# Tuning a helical minibinder against a pectinesterase inhibitor from tea

The binder covered a largely helical face of its target, a pectinesterase inhibitor domain-containing protein from Camellia sinensis. That face ran from a hydrophobic patch, across a polar stretch rich in acidic side chains, to a second hydrophobic patch. The 68-residue minibinder met it mainly through its first helix.

Target sequence: MELIKTRVLLTIAISSLILGTFTGEATDTSAEAPTPVSSISSSPSSSPASSPSSEIPDSLEKFITIGINSADEGIKQAQNLLEDSSTSSAVSVCLKQCVENFGYAVDDLKKALDDIAANDNYLLSEDLAAASSDVAGCEQCFEEMVGGNNPVAEFDKAVKFTTSHCLSMLDYTS

Starting binder: DPFKAKLLSLLLKRKAERFGRLMRRAAYLLAKAAGDSERSAEIINEAIDTTIDYIKDVIDTTYDVLNN

All structures and effects of sequence changes were inferred from computer predictions, not measured. Each design was built on the current lead, initially the starting binder, and compared with it.

## Design 1: Phe3→Met, Lys6→Arg and Tyr28→Phe

Binder Phe3 rested against target Ala90 and Met145, while Lys6 lay along Glu144 and Met145 and hydrogen-bonded to the Glu144 backbone. Tyr28 hydrogen-bonded to target Asp120 and touched Tyr122 and Leu123.

In silico, these substitutions lowered affinity sharply, and they were discarded. No reliable binding arrangement emerged, so the new side chains could not be placed or the loss assigned to any one of them.

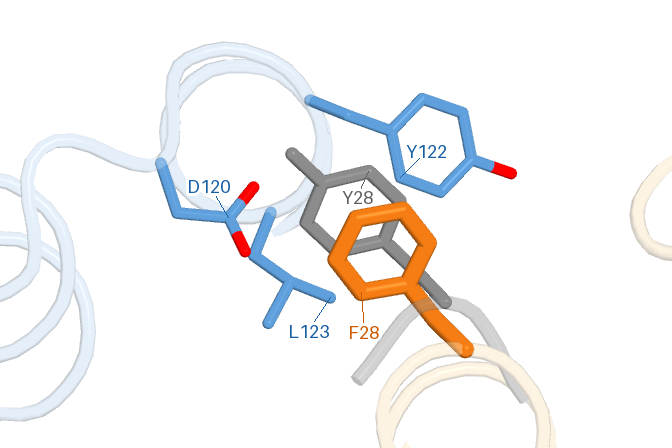
Tyr28→Phe near target Asp120, Tyr122 and Leu123, with the old side chain gray, the new one orange and target residues blue. Each close-up shows one of several predicted models, with close polar atoms joined by dashes; the description keeps to bonds found in a majority of the models.

## Design 2: Tyr28→Phe

This substitution alone removed the hydroxyl through which binder Tyr28 bonded to target Asp120. Here is what it did in the prediction: it lowered affinity, leaving the starting binder as the current lead.

Phe28 still touched target Tyr122 and Leu123, but the binder shifted and contact with Asp120 vanished. The hydroxyl probably helped fix the ring's position.

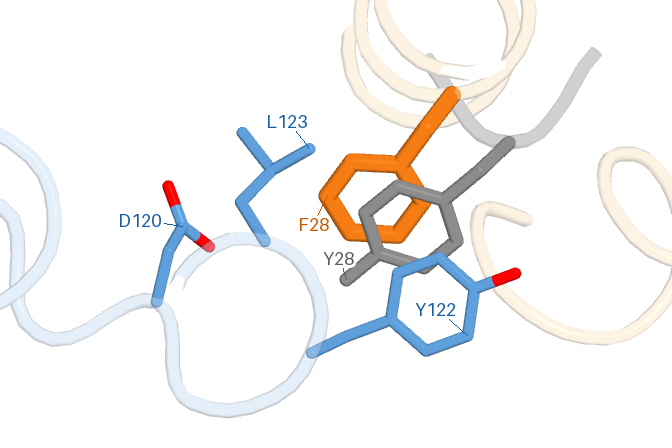
Tyr28→Phe beside target Asp120, Tyr122 and Leu123.

## Design 3: Phe3→Trp, Arg14→Gln and Glu46→Asp

Binder Phe3 touched target Ala90 and Met145. Arg14 lay against Gly137 and hydrogen-bonded to Gln140 and the Ser133 backbone, while Glu46, in the second helix, had no stable target partner.

With these substitutions introduced, predicted affinity rose, and all three entered the current lead. Trp3 additionally reached target Val93 and hydrogen-bonded to the Met145 backbone. Gln14 bonded to Gln97 and the Gly137 backbone, and Asp46 made no lasting contact. The binder resettled, giving up some contacts elsewhere. Either new interface residue could have helped, but this design could not separate them.

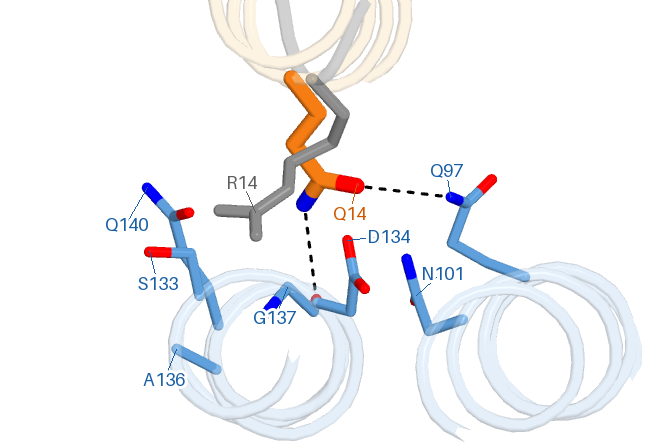
Arg14→Gln among target residues including Gln97, Ser133, Gly137 and Gln140.

## Design 4: Arg21→Ala

In the current lead, binder Arg21 engaged target Glu126 through a salt bridge and a backbone hydrogen bond, and touched Ala130. Upon its replacement by alanine, the complex was predicted to form about as readily, so the arginine stayed.

Ala21 had no lasting partner, but the binder moved and its Glu38 and Glu42 met target Tyr122. These contacts may have compensated, or the exposed salt bridge may have been worth little.

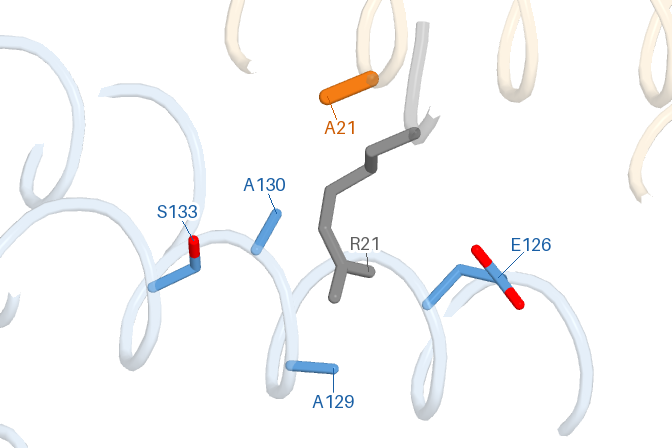
Arg21→Ala near target Glu126, Ala130 and Ser133.

## Design 5: Arg24→Ser

Binder Arg24 also formed a salt bridge with target Glu126. In silico, replacing it with serine raised affinity greatly, and this design became the current lead.

Ser24 made no stable target contact, and the repositioned binder even brought its Asp57 near the like-charged target Glu100. The contacts did not explain the gain, though losing a long side chain may have let the helix seat better.

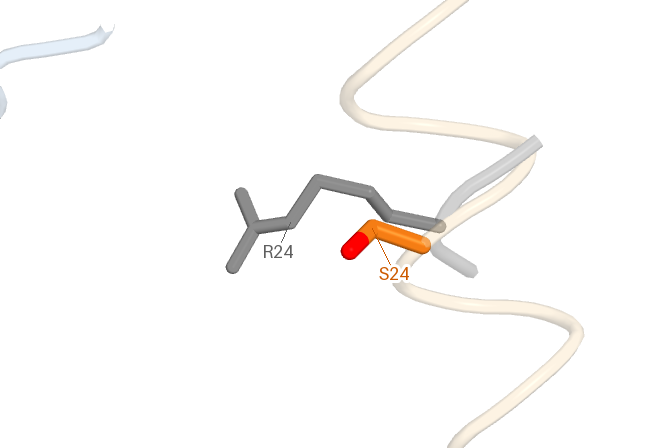
Arg24→Ser, with the old binder overlaid on the new pose and no target residue close enough to draw.

## Design 6: Leu12→Tyr, Ala16→Val and Arg18→Glu

Binder Leu12 and Ala16 had no regular target partners. Arg18 lay against target Tyr104 and formed salt bridges with Asp108 and Asp134, although it was also near Lys111.

Here is what the trio did: it cut predicted affinity steeply, and was dropped. Tyr12 and Val16 gained no stable contacts. Glu18 still touched Tyr104 but put a negative charge beside Asp134, and contacts loosened elsewhere along the helix. Charge reversal was a likely cause, though not isolated here.

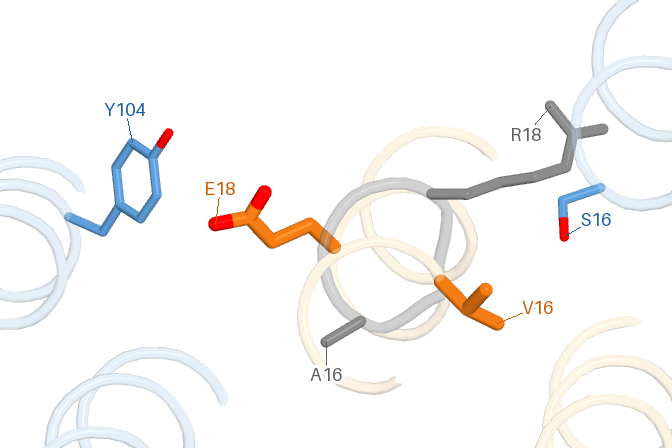
Arg18→Glu and Ala16→Val with target Ser16 and Tyr104, the old binder overlaid on the new pose.

## Design 7: Leu7→Trp

Binder Leu7 nestled against target Val93 and Met145. With tryptophan introduced, computed affinity fell a long way, and the leucine was retained.

Trp7 kept both partners and added a hydrogen bond to target Gln97, but the binder shifted and its Leu10 lost target Cys141. The bulky ring probably disturbed the neighboring packing more than its new bond could repay.

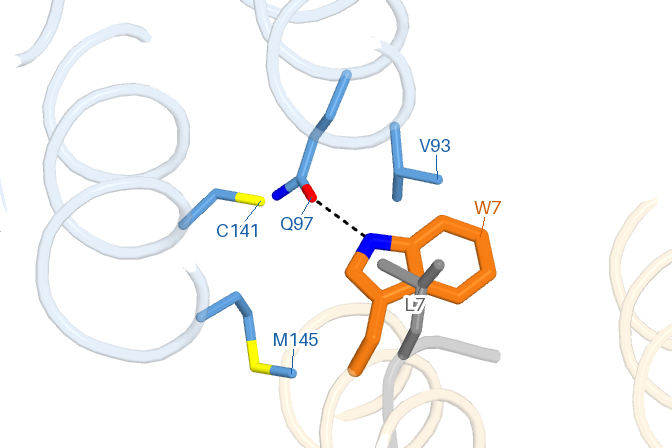
Leu7→Trp among target Val93, Gln97, Cys141 and Met145.

## Design 8: Trp3→Phe

Binder Trp3 covered target Ala90, Val93 and Met145 and bonded to the Met145 backbone. Upon its reversion to phenylalanine, the modelled complex formed far less readily, so Trp3 stayed.

Phe3 lost both Val93 and the hydrogen bond. This isolated the value of tryptophan in the current lead, which probably came from its broader ring and its ring NH, a donor that phenylalanine lacks.

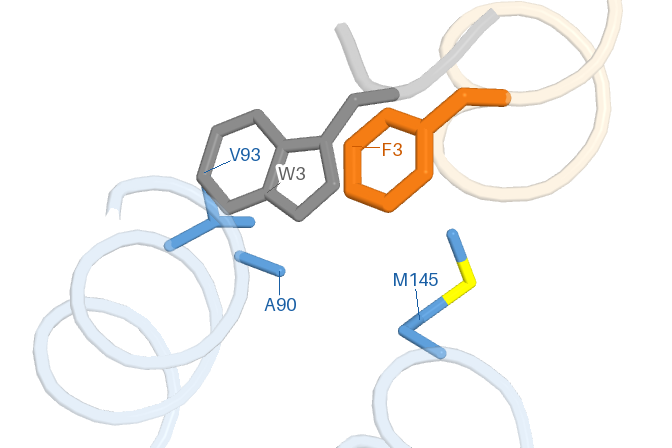
Trp3→Phe against target Ala90, Val93 and Met145.

## Design 9: Leu7→Met, Leu8→Ala and Leu29→Ile

Binder Leu7 touched target Val93 and Met145, Leu29 touched Leu123, and Leu8 had no stable partner. In silico, changing all three lowered affinity severely, and none of the changes was kept.

Met7 held its partners and added target Cys141, Ile29 still met Leu123, and Ala8 stayed clear. The binder moved, but these contacts revealed neither the cause nor the responsible substitution.

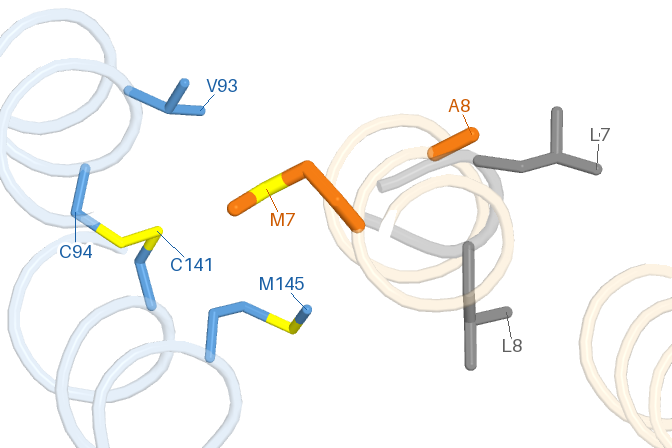
Leu7→Met and Leu8→Ala near target Val93, Cys141 and Met145, the old binder overlaid on the new pose.

## Design 10: Arg18→Gln

Binder Arg18, which paired with target Asp108 and Asp134 beside Tyr104, was replaced by a neutral polar residue. Here is what that did: it reduced predicted affinity dramatically, and the current lead stood.

Gln18 retained only Tyr104. As with Glu18, binder Gln14, Arg25 and Leu29 also lost contacts. Because neutralizing the position was enough, its positive charge probably anchored the middle of the helix.

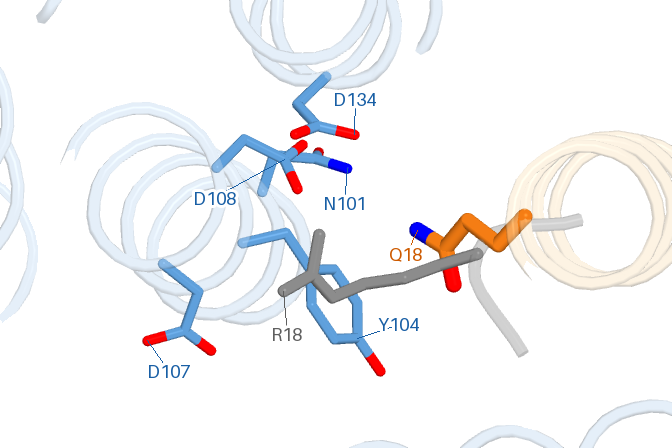
Arg18→Gln among target residues including Tyr104, Asp108 and Asp134.

## Design 11: Ile59→Lys

Binder Ile59, in the second helix, had no lasting contact with the target. With lysine introduced, predicted affinity rose, and the substitution joined the current lead.

Lys59 had no stable partner either, although the binder's position changed. Contacts did not account for the gain, which may have come indirectly through the binder's fold or overall charge.

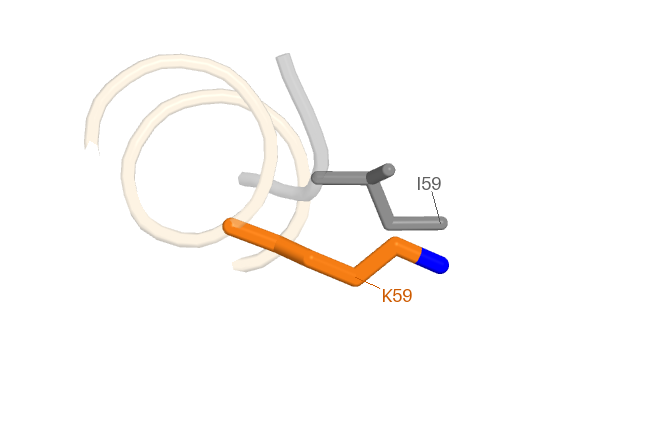
Ile59→Lys, with no target residue close enough to draw.

## Design 12: Met23→Leu

Binder Met23 only grazed target Ser15 and Phe22. Upon the change to leucine, the complex was expected to form about as readily, and the current lead was unchanged.

Leu23 had no regular partner, while a shift brought binder Arg21 against target Ala130. The methionine's glancing contacts apparently mattered little.

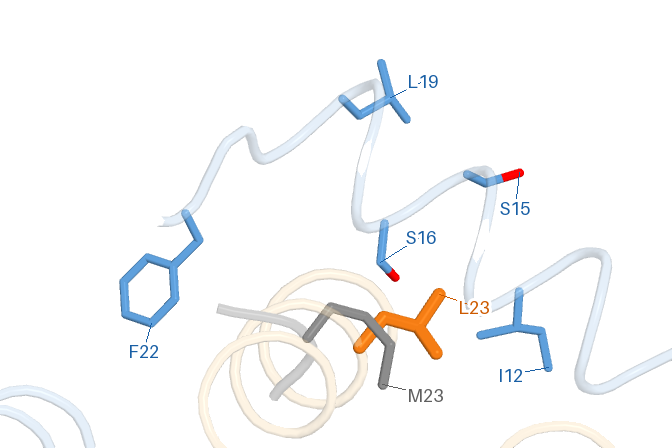
Met23→Leu near target Ser15, Leu19 and Phe22.

## Design 13: Lys6→Ile, Arg25→Asn and Lys32→Arg

Binder Lys6 lay along target Glu144 and Met145, bonding to the Glu144 backbone. Arg25 formed salt bridges with Asp115 and Asp127 and touched Lys111 and Leu123, while Lys32 paired with Asp120.

In silico, these substitutions weakened binding substantially, and they were set aside. Arg32 preserved its salt bridge, but Asn25 kept only Leu123 and Ile6 merely brushed Glu144. Binder Trp3 also lost Ala90, Val93 and its hydrogen bond. Disruption around either position 6 or position 25 could have been responsible.

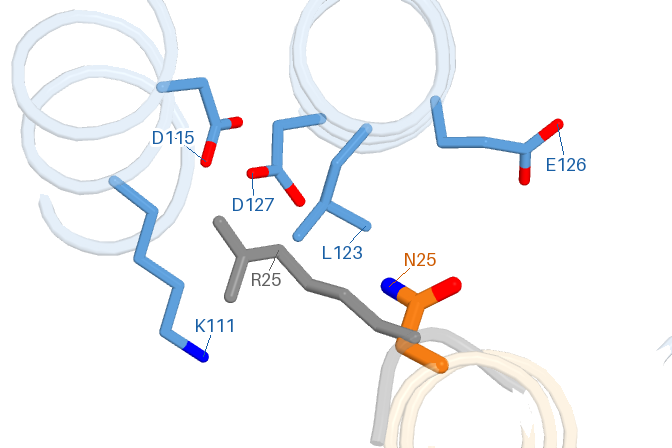
Arg25→Asn near target Lys111, Asp115, Leu123 and Asp127.

## Design 14: Leu29→Phe

Binder Leu29 leaned on target Leu123. Here is what phenylalanine did there: it lowered computed affinity, so it was not adopted.

Phe29 touched the same residue from a shifted position and found no additional partner. The contacts gave no clear reason, although the rigid ring may have fitted less comfortably.

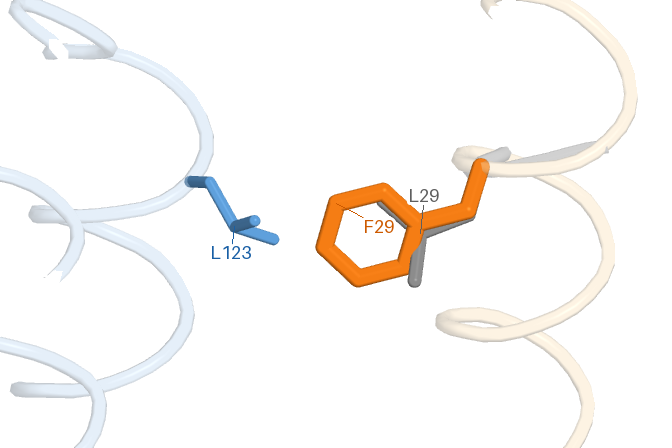
Leu29→Phe beside target Leu123, the old binder overlaid on the new pose.

## Design 15: Lys6→Glu, Phe19→Ala and Leu22→Ile

Binder Lys6 engaged target Glu144 and Met145, Phe19 rested on Ile18, and Leu22 skimmed Lys111. With all three replaced, predicted affinity fell heavily, and the current lead remained.

Glu6 faced the like-charged Glu144, while Ala19 and Ile22 had no lasting partners. Binder Trp3 lost the same contacts as in design 13. Both designs removed Lys6, suggesting that it helped seat this end of the helix, but it was never changed alone.

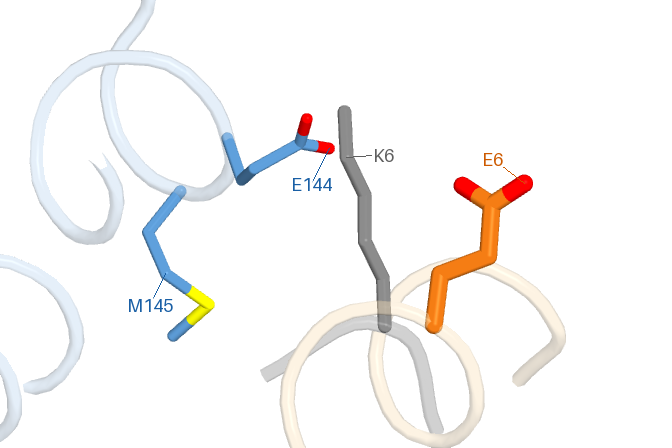
Lys6→Glu beside target Glu144 and Met145.

## Design 16: Phe19→Ile

Here binder Phe19, which touched target Ile18, was the only residue changed. Upon the substitution, the modelled complex formed about as readily, and Phe19 was kept.

Ile19 made no stable target contact. The ring's contact therefore seemed dispensable, making its loss a less likely explanation for design 15.

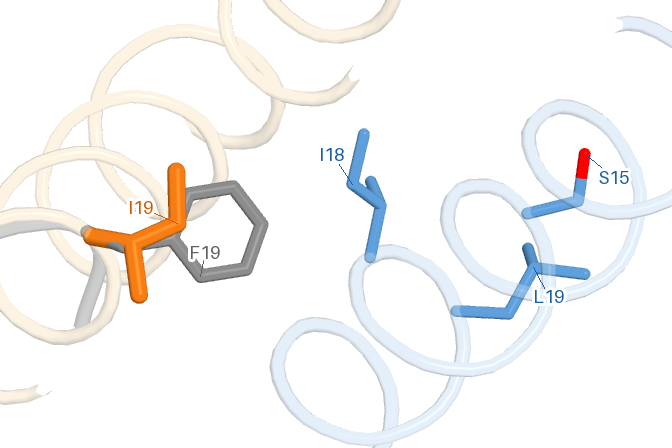
Phe19→Ile near target Ser15, Ile18 and Leu19.

## The resulting binder

Design 11 was the best overall, carrying Phe3→Trp, Arg14→Gln, Arg24→Ser, Glu46→Asp and Ile59→Lys. Its interface was confidently modelled, and it was predicted to bind far better than the starting binder.

Final binder: DPWKAKLLSLLLKQKAERFGRLMSRAAYLLAKAAGDSERSAEIINDAIDTTIDYIKDVKDTTYDVLNN

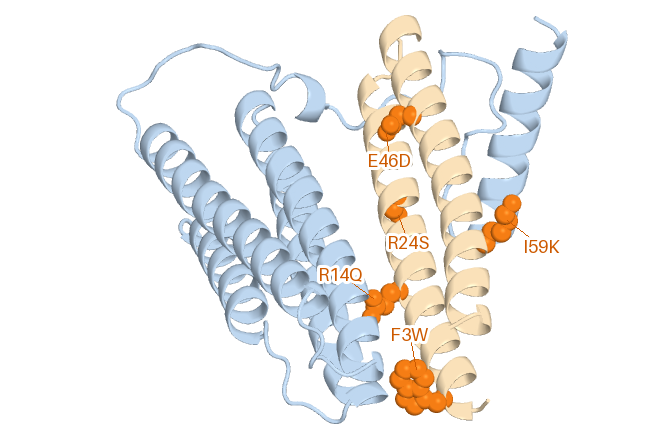
The whole final complex, with the target pale blue, the binder pale orange and side chains that differ from the start as orange spheres.

## What this target wants from a binder

At the patch formed by target Ala90, Val93 and Met145, the predictions favored tryptophan at binder position 3, supplying both breadth and a hydrogen bond. They preferred leucine to a bulky ring at position 7. Lys6 alongside and the polar Gln14 further along belonged to the best design, though neither was tested alone.

Across the acidic middle, they favored arginine at position 18 to meet target Asp108 and Asp134. Arg25 plausibly served likewise at Asp115 and Asp127. At the far end, they preferred Tyr28, with its hydroxyl for target Asp120, and leucine over phenylalanine at position 29.

Not every salt bridge was worth keeping: position 24 fared much better with a small serine, and position 21 tolerated alanine. Positions 19 and 23 accepted other hydrophobic residues, and lysine was favored at 59 without a direct contact. The clearest changes to avoid were shrinking Trp3, crowding position 7, removing the charge of Arg18 and stripping the hydroxyl from Tyr28.